# Tuning a nanobody against an AlpA family regulator

The target is an AlpA family phage regulatory protein from a Rhodocyclaceae bacterium: MKTKKQETAPPSAQPKSLRPRQVAELLGIGLSTVWVWAKRPGFPPARKIGPQVTVWDRDEVIAWRDAQVQQ

The starting binder is a nanobody: QVKLEESGGGSVQTGGSLRLTCAASGRTSSLKVMGWFRQAPGKEREFVSGIDRNGDTLGYADSVKGRFTISRDNAKNTVDLQMNSLKPEDTAIYYCAASLYRRAPYDEEYYLYWGQGTQVTVSS

The two are predicted to dock like this:
Amino acid sequence: MKTKKQETAPPSAQPKSLRPRQVAELLGIGLSTVWVWAKRPGFPPARKIGPQVTVWDRDEVIAWRDAQVQQ
Amino acid sequence: QVKLEESGGGSVQTGGSLRLTCAASGRTSSLKVMGWFRQAPGKEREFVSGIDRNGDTLGYADSVKGRFTISRDNAKNTVDLQMNSLKPEDTAIYYCAASLYRRAPYDEEYYLYWGQGTQVTVSS
């Protein structure tokens, strides 16, 4: 019998919201650097979901990272 | 790396039509949105229209609604802007741009790739 949570791994196409620390971990940078890069042209748009709660779409952050590697 | 090349610019009289084409080449599979921006002399660059990978239009500037139509040909990797009923106010350099993100299509700051621009001049 499959466990409910383990069998239903999230589909890769579904966006996941990342908090600033999670963006920093994904990109291998410091937390303060996330905020510096967030102001640069071309960085993924953030979404404010509450007071002092800002998130990014995981797939967009990955796409941005991969575009930088091509340079 | 993505390369965008505009074509179809030129001069036309008021009431005329032009069709701009943007050809995308390189690693285009990651592009979510392609769009057109324009910059008239002495003005800030402004969003004209955008289209996503499925061919869904993401909007038009109010000043061009009903006159301009954006379309996409996935087989050719091109996006066209059909411009009808042109006015002198449409005179500008038109830029093709591409984004990795479907959100915030009106904001030029989220477009990573830009063409060189093509001049459109509408005389009275």

The site joins a proline-rich target loop, P41 to P45, with a helical surface that includes D59, E60, A63, W64, A67 and Q70. The nanobody initially meets it mostly through CDR3, with R27 reaching in from CDR1. Numbering is sequential along each chain and follows no antibody scheme.

All structures and outcomes here are computed predictions, not laboratory measurements. Each variant is built on the best design so far, called the working design, and compared with it. Substitutions are always in the binder.

## 1. R27M/Y101K/L112Q/Y113L

What happens when CDR1 loses an arginine and CDR3 replaces two tyrosines and a leucine?

Result: Predicted affinity decreases. Originally, R27 hydrogen-bonds to target Q70, Y101 lies along the target loop, L112 meets target G42 and W64, and Y113 grazes target A67. The variant cannot be placed reliably, and no single substitution can be blamed.

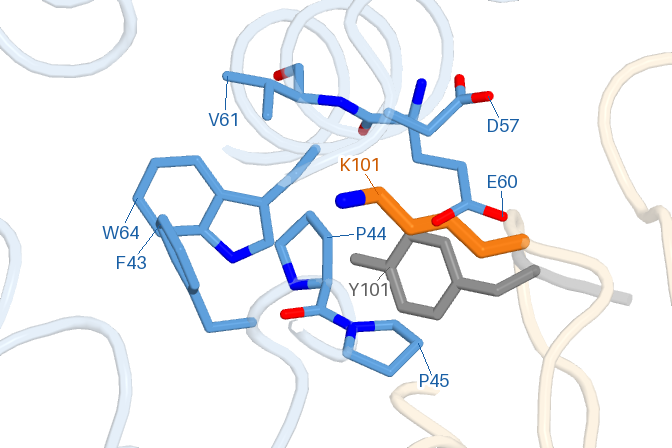
Y101K overlaid on the earlier pose near target P44, P45 and E60, with the old side chain gray, the new one orange and target residues blue. Here and below, any dashes link polar atoms that lie close in one sampled model; the description keeps to bonds found in a majority of the models.

## 2. Y101D

Can a short, acidic aspartate stand in for this CDR3 tyrosine?

Result: The variant is inferior by the score. Y101 hydrogen-bonds to the backbone of target G42 and covers G42 through P45, plus E60. Aspartate yields no dependable pose, plausibly because it offers less surface and brings negative charge near E60.

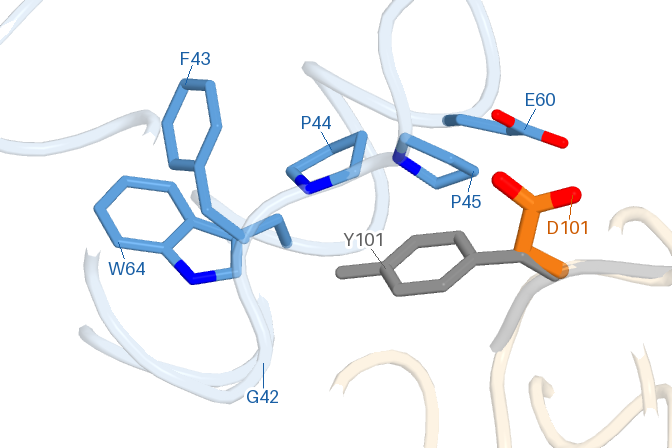
Y101D overlaid on the earlier pose, beside target G42 through P45 and E60.

## 3. Y101G/E109Q

What if CDR3 loses that side chain entirely, along with the charge at 109?

Result: The pair decreases predicted affinity. Binder E109 bonds to target G42 backbone to backbone, which glutamine could also do. The missing tyrosine ring is therefore the likelier cause, although the new pose is uncertain.

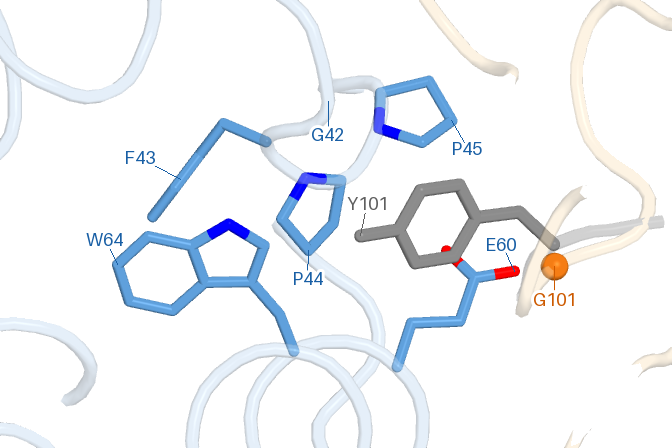
Y101G overlaid on the earlier pose, facing target G42 through P45, E60 and W64.

## 4. M34V/T57I

Do branched hydrophobic residues in CDR1 and CDR2 make a difference?

Result: Predicted affinity is essentially unchanged, and neither substitution is kept. Neither position holds a steady contact with the target before or after, which fits the outcome.

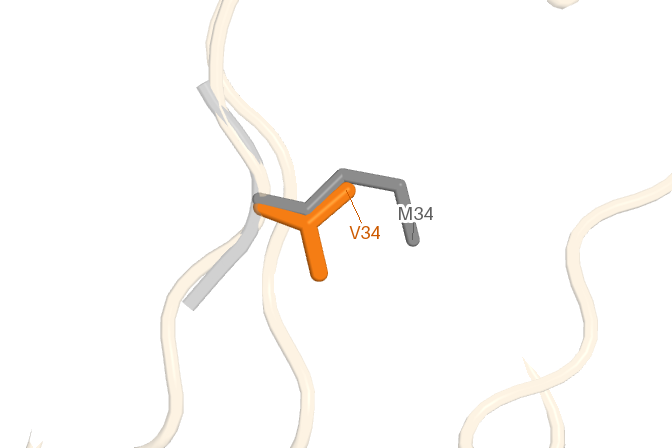
M34V, with no target residue close enough to draw.

## 5. L100V

How does shortening a CDR3 leucine by one carbon fare?

Result: L100V is inferior by the score. Leucine rests against A63 on the target helix. Valine may be too short to reach that small side chain, but its placement is unresolved.

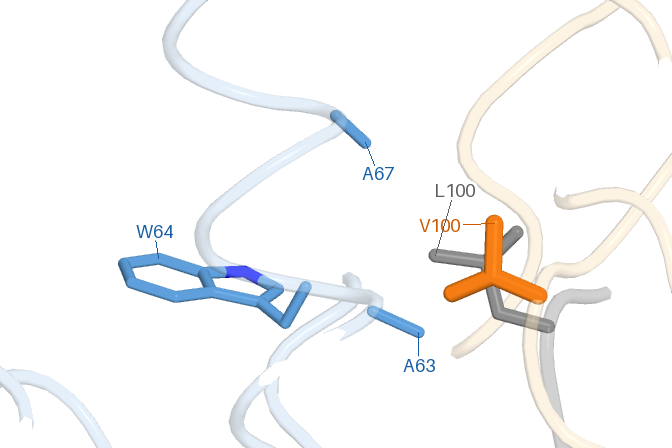
L100V near target A63, W64 and A67.

## 6. L100S/Y101L/R103K/E109W

What follows from changing four CDR3 contact residues together?

Result: Predicted affinity decreases, and no clear pose emerges. The substitutions alter L100 at target A63, Y101 and E109 at the target loop, and R103, which hydrogen-bonds to the backbone of target P45. Their effects cannot be separated.

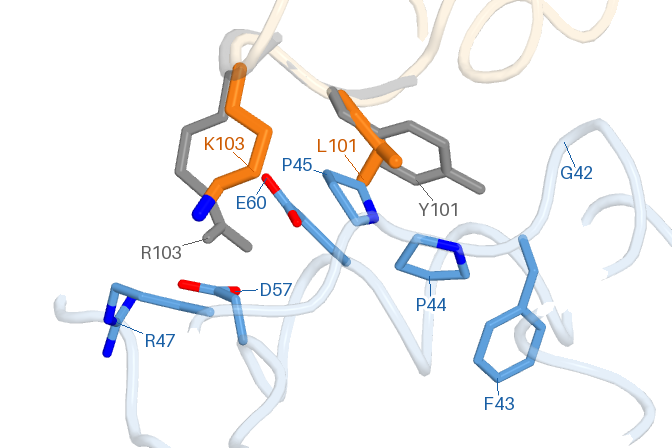
Y101L and R103K overlaid on the earlier pose, near target G42 through P45 and R47.

## 7. S30I

Does a larger, nonpolar side chain at this CDR1 position matter?

Result: The variant is about level by the score and is not adopted. Serine has no lasting target contact, and the isoleucine variant is too uncertainly placed to reveal one.

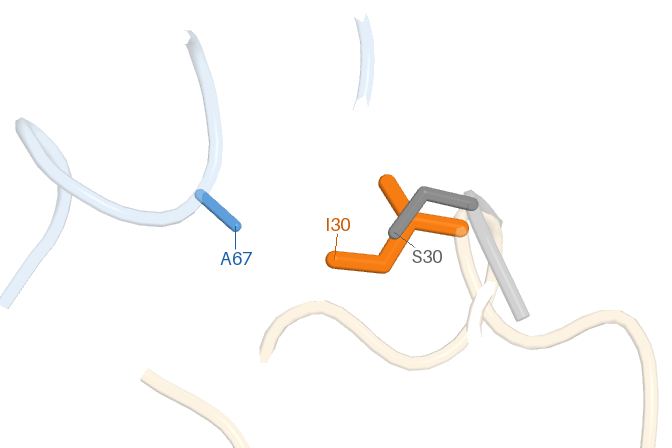
S30I with target A67.

## 8. Y113R

Can arginine replace the tyrosine at the end of CDR3?

Result: Y113R decreases predicted affinity. Tyrosine only brushes target A67, and the new arrangement is uncertain, so contacts explain little. A charged group may be a poor neighbour for alanine's methyl.

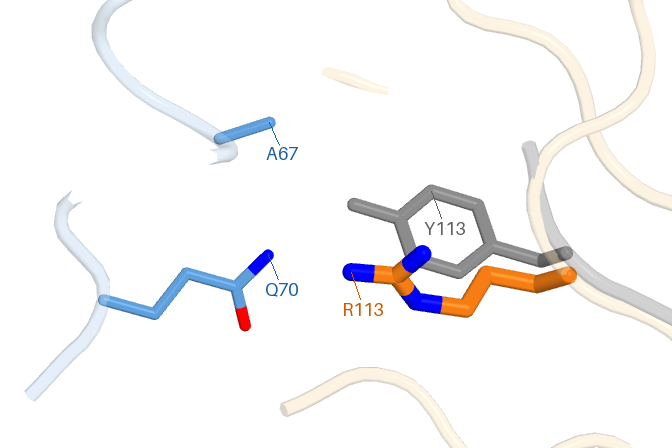
Y113R near target A67 and Q70.

## 9. R103S/L112V

What do smaller side chains at two CDR3 positions bring?

Result: This pair is inferior by the score. Serine removes a positive charge near target R47, but probably also sacrifices arginine's hydrogen bond to target P45. Valine shortens the side chain touching target G42 and W64. Without a trustworthy pose, either could be responsible.

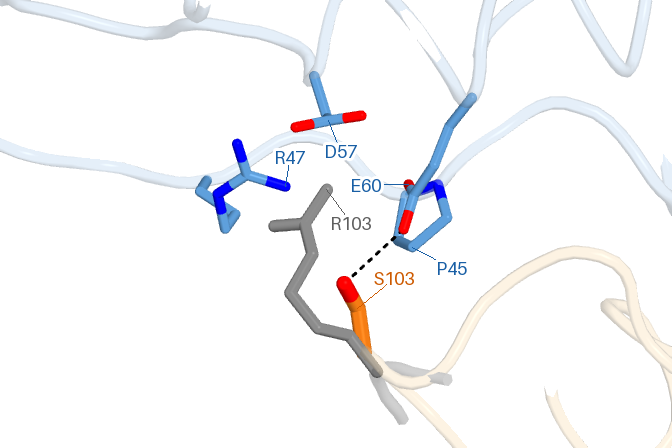
R103S beside target P45, R47, D57 and E60.

## 10. L112A

What if position 112 alone is trimmed, this time to alanine?

Result: Predicted affinity decreases. A methyl group probably cannot fill the space leucine occupies against target G42 and W64, though the variant has no settled pose to confirm this.

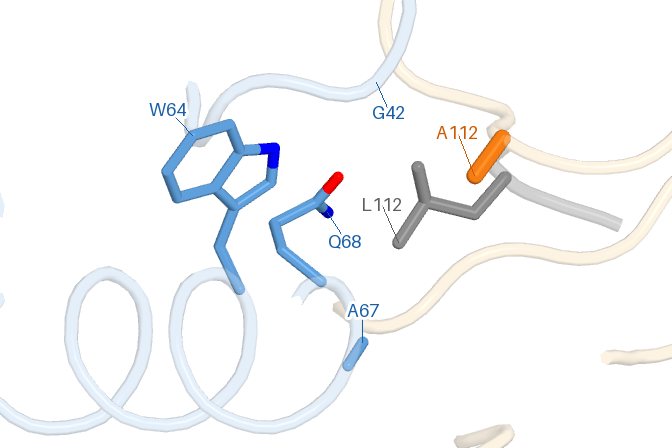
L112A near target G42, W64, A67 and Q68.

## 11. E109R

How does reversing a charge in CDR3 play out?

Result: Predicted affinity increases, and E109R enters the working design. Both residues make the same backbone hydrogen bond with target G42, so contacts do not explain the gain. A more positive binder might suit the acidic target helix at a distance.

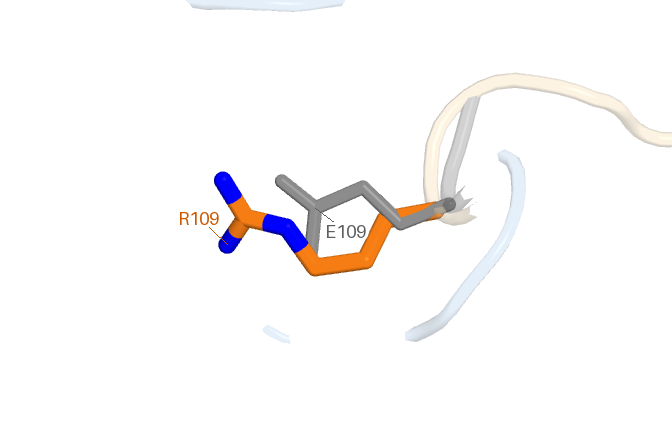
E109R, with no target residue near enough to show.

## 12. L112T

Does a small, polar threonine suit position 112?

Result: It is inferior by the score, so leucine stays. In this working design, L112 leans on target G42. Threonine leaves the pose in doubt, suggesting, as alanine does, that this arrangement depends on leucine's reach.

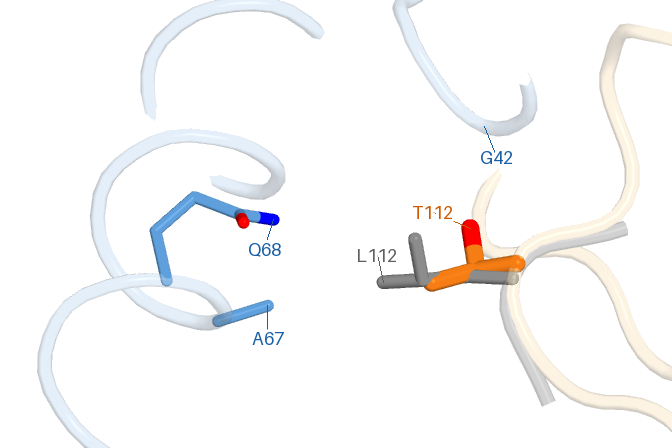
L112T near target G42, A67 and Q68.

## 13. S30I/M34V/Y101D/Y113F

What happens when three previously tried substitutions join a phenylalanine at 113?

Result: The combination is superior by the score, and all four are carried forward. The pose shifts. I30 now lies against target D59 and E60, D101 touches only target P45, and F113 skims target A63 and A67. V34 still makes no steady contact.

Unchanged residues find new partners too. Binder K32 forms a salt bridge with target E60, and L100 moves from target A63 to P44 and E60. Binder R103 no longer sits near the like charge of target R47, while R109 loses its bond to target G42.

Y101D alone decreases predicted affinity in variant 2, so the new pose may be what makes tyrosine dispensable. No single substitution can take the credit.

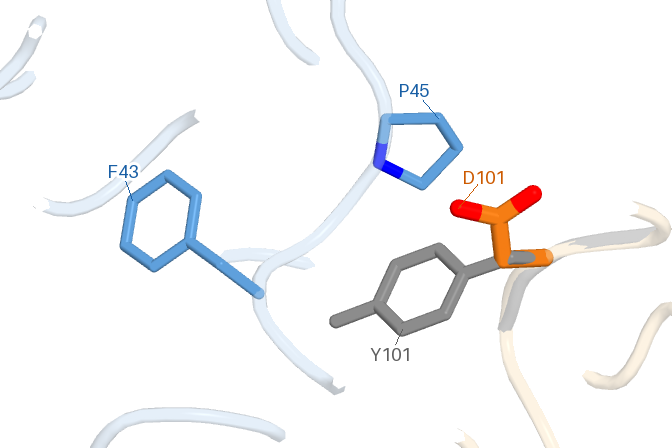
Y101D near target F43 and P45, with the old binder overlaid on the new pose.

## 14. I30T/D101E/R103K/Y110F

How does the design respond to a polar residue at 30 and three conservative CDR3 substitutions?

Result: Predicted affinity decreases sharply. Beforehand, I30 meets target D59 and E60, D101 and, faintly, R103 touch target P45, and Y110 rests on target P41. The variant has no reliable pose. Modest changes may add up across an interface, but none is isolated here.

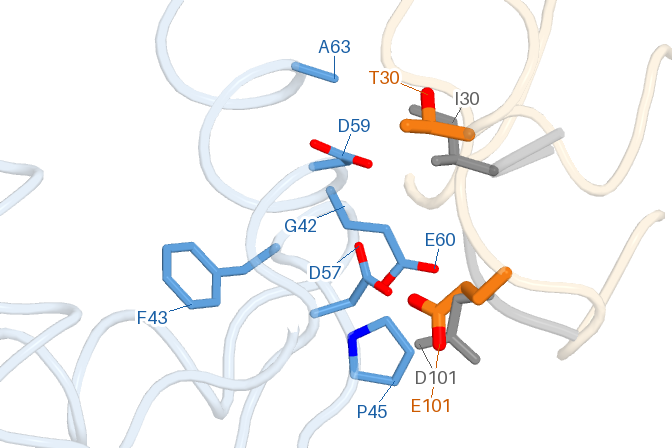
I30T and D101E near target P45, D59 and E60.

## 15. R27G/L112T

What does threonine at 112 do now, paired with glycine in CDR1?

Result: The variant is far superior by the score and becomes the working design. L112 had contacted target W64 and A67. T112 keeps the W64 contact, hydrogen-bonds to the backbone of target G42, and bonds through its own backbone to target Q71. Binder Q1 gains a hydrogen bond to target Q70, and F113 settles against target A67. G27 gives up the salt bridge that R27 had formed with target D59.

Threonine offers both a hydroxyl for exposed backbone and a methyl for a nonpolar neighbour. Given variant 12, that advantage seems to require the shifted pose, the accompanying glycine, or both.

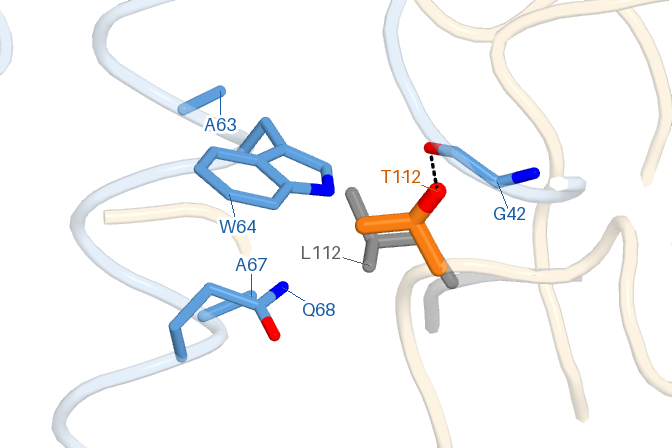
L112T among target G42, W64 and A67.

## 16. F113Q

Can glutamine take over from the aromatic ring at 113?

Result: F113Q brings a large decrease in predicted affinity. Phenylalanine covers target A63 and A67, whose methyl groups form a shallow nonpolar patch. A flexible, polar amide probably matches that patch poorly, and the variant cannot be positioned with confidence.

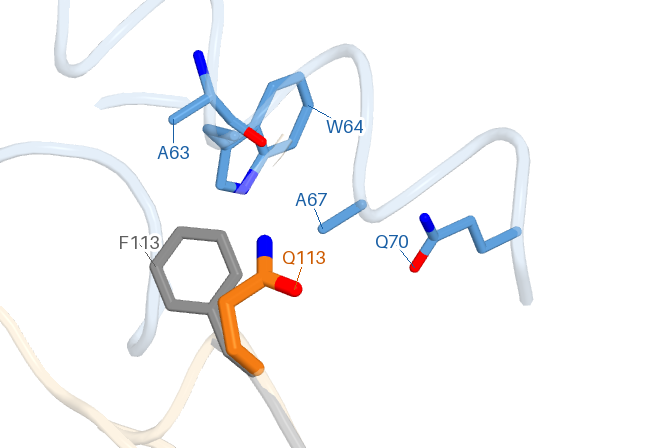
F113Q overlaid on the earlier pose, near target A63, W64, A67 and Q70.

## 17. K32I

What if a CDR1 lysine becomes hydrophobic?

Result: K32I is inferior by the score, so lysine stays. K32 pairs with target E60, whereas isoleucine makes no steady contact. The lost salt bridge is the likely cause.

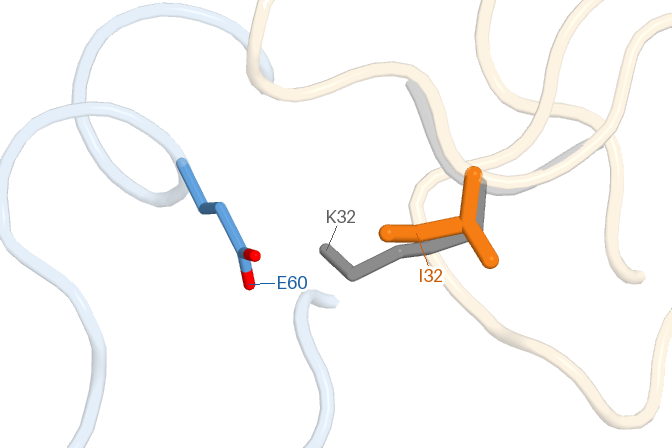
K32I with target E60.

## What this target wants

The best design overall comes from variant 15: QVKLEESGGGSVQTGGSLRLTCAASGGTSILKVVGWFRQAPGKEREFVSGIDRNGDTLGYADSVKGRFTISRDNAKNTVDLQMNSLKPEDTAIYYCAASLDRRAPYDERYYTFWGQGTQVTVSS

It carries R27G/S30I/M34V/Y101D/E109R/L112T/Y113F. Its predicted affinity is far higher than at the start, and its interface is modelled with confidence.

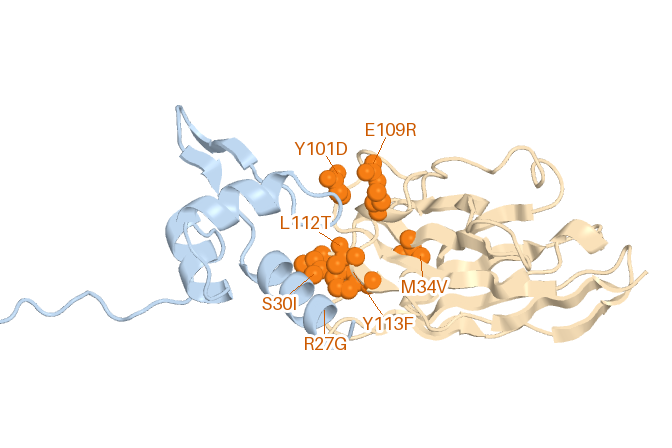
The final complex, with the target pale blue, the binder pale orange and side chains that differ from the start as orange spheres.

On the target helix, the predictions favor a nonpolar ring at binder position 113 over A63 and A67, and a positive side chain at 32 opposite E60. Single substitutions support both. With less direct evidence, they favor binder I30 against target D59 and E60, L100 between target P44 and E60, and Q1 beside target D66 and Q70.

Along the target loop, they favor threonine at 112, linking the G42 backbone with W64, in a design that also has G27. Binder D101 rests on target P45, while R109 and Y110 cover target P41.

The predictions argue against glutamine or arginine at 113, removing the charge at 32, and combining the substitutions of variant 14. In the starting pose, they also disfavor shrinking binder L100, Y101 or L112. The preferences at 101 and 112 depend on context, so a substitution rejected in one pose can deserve another try when the pose changes.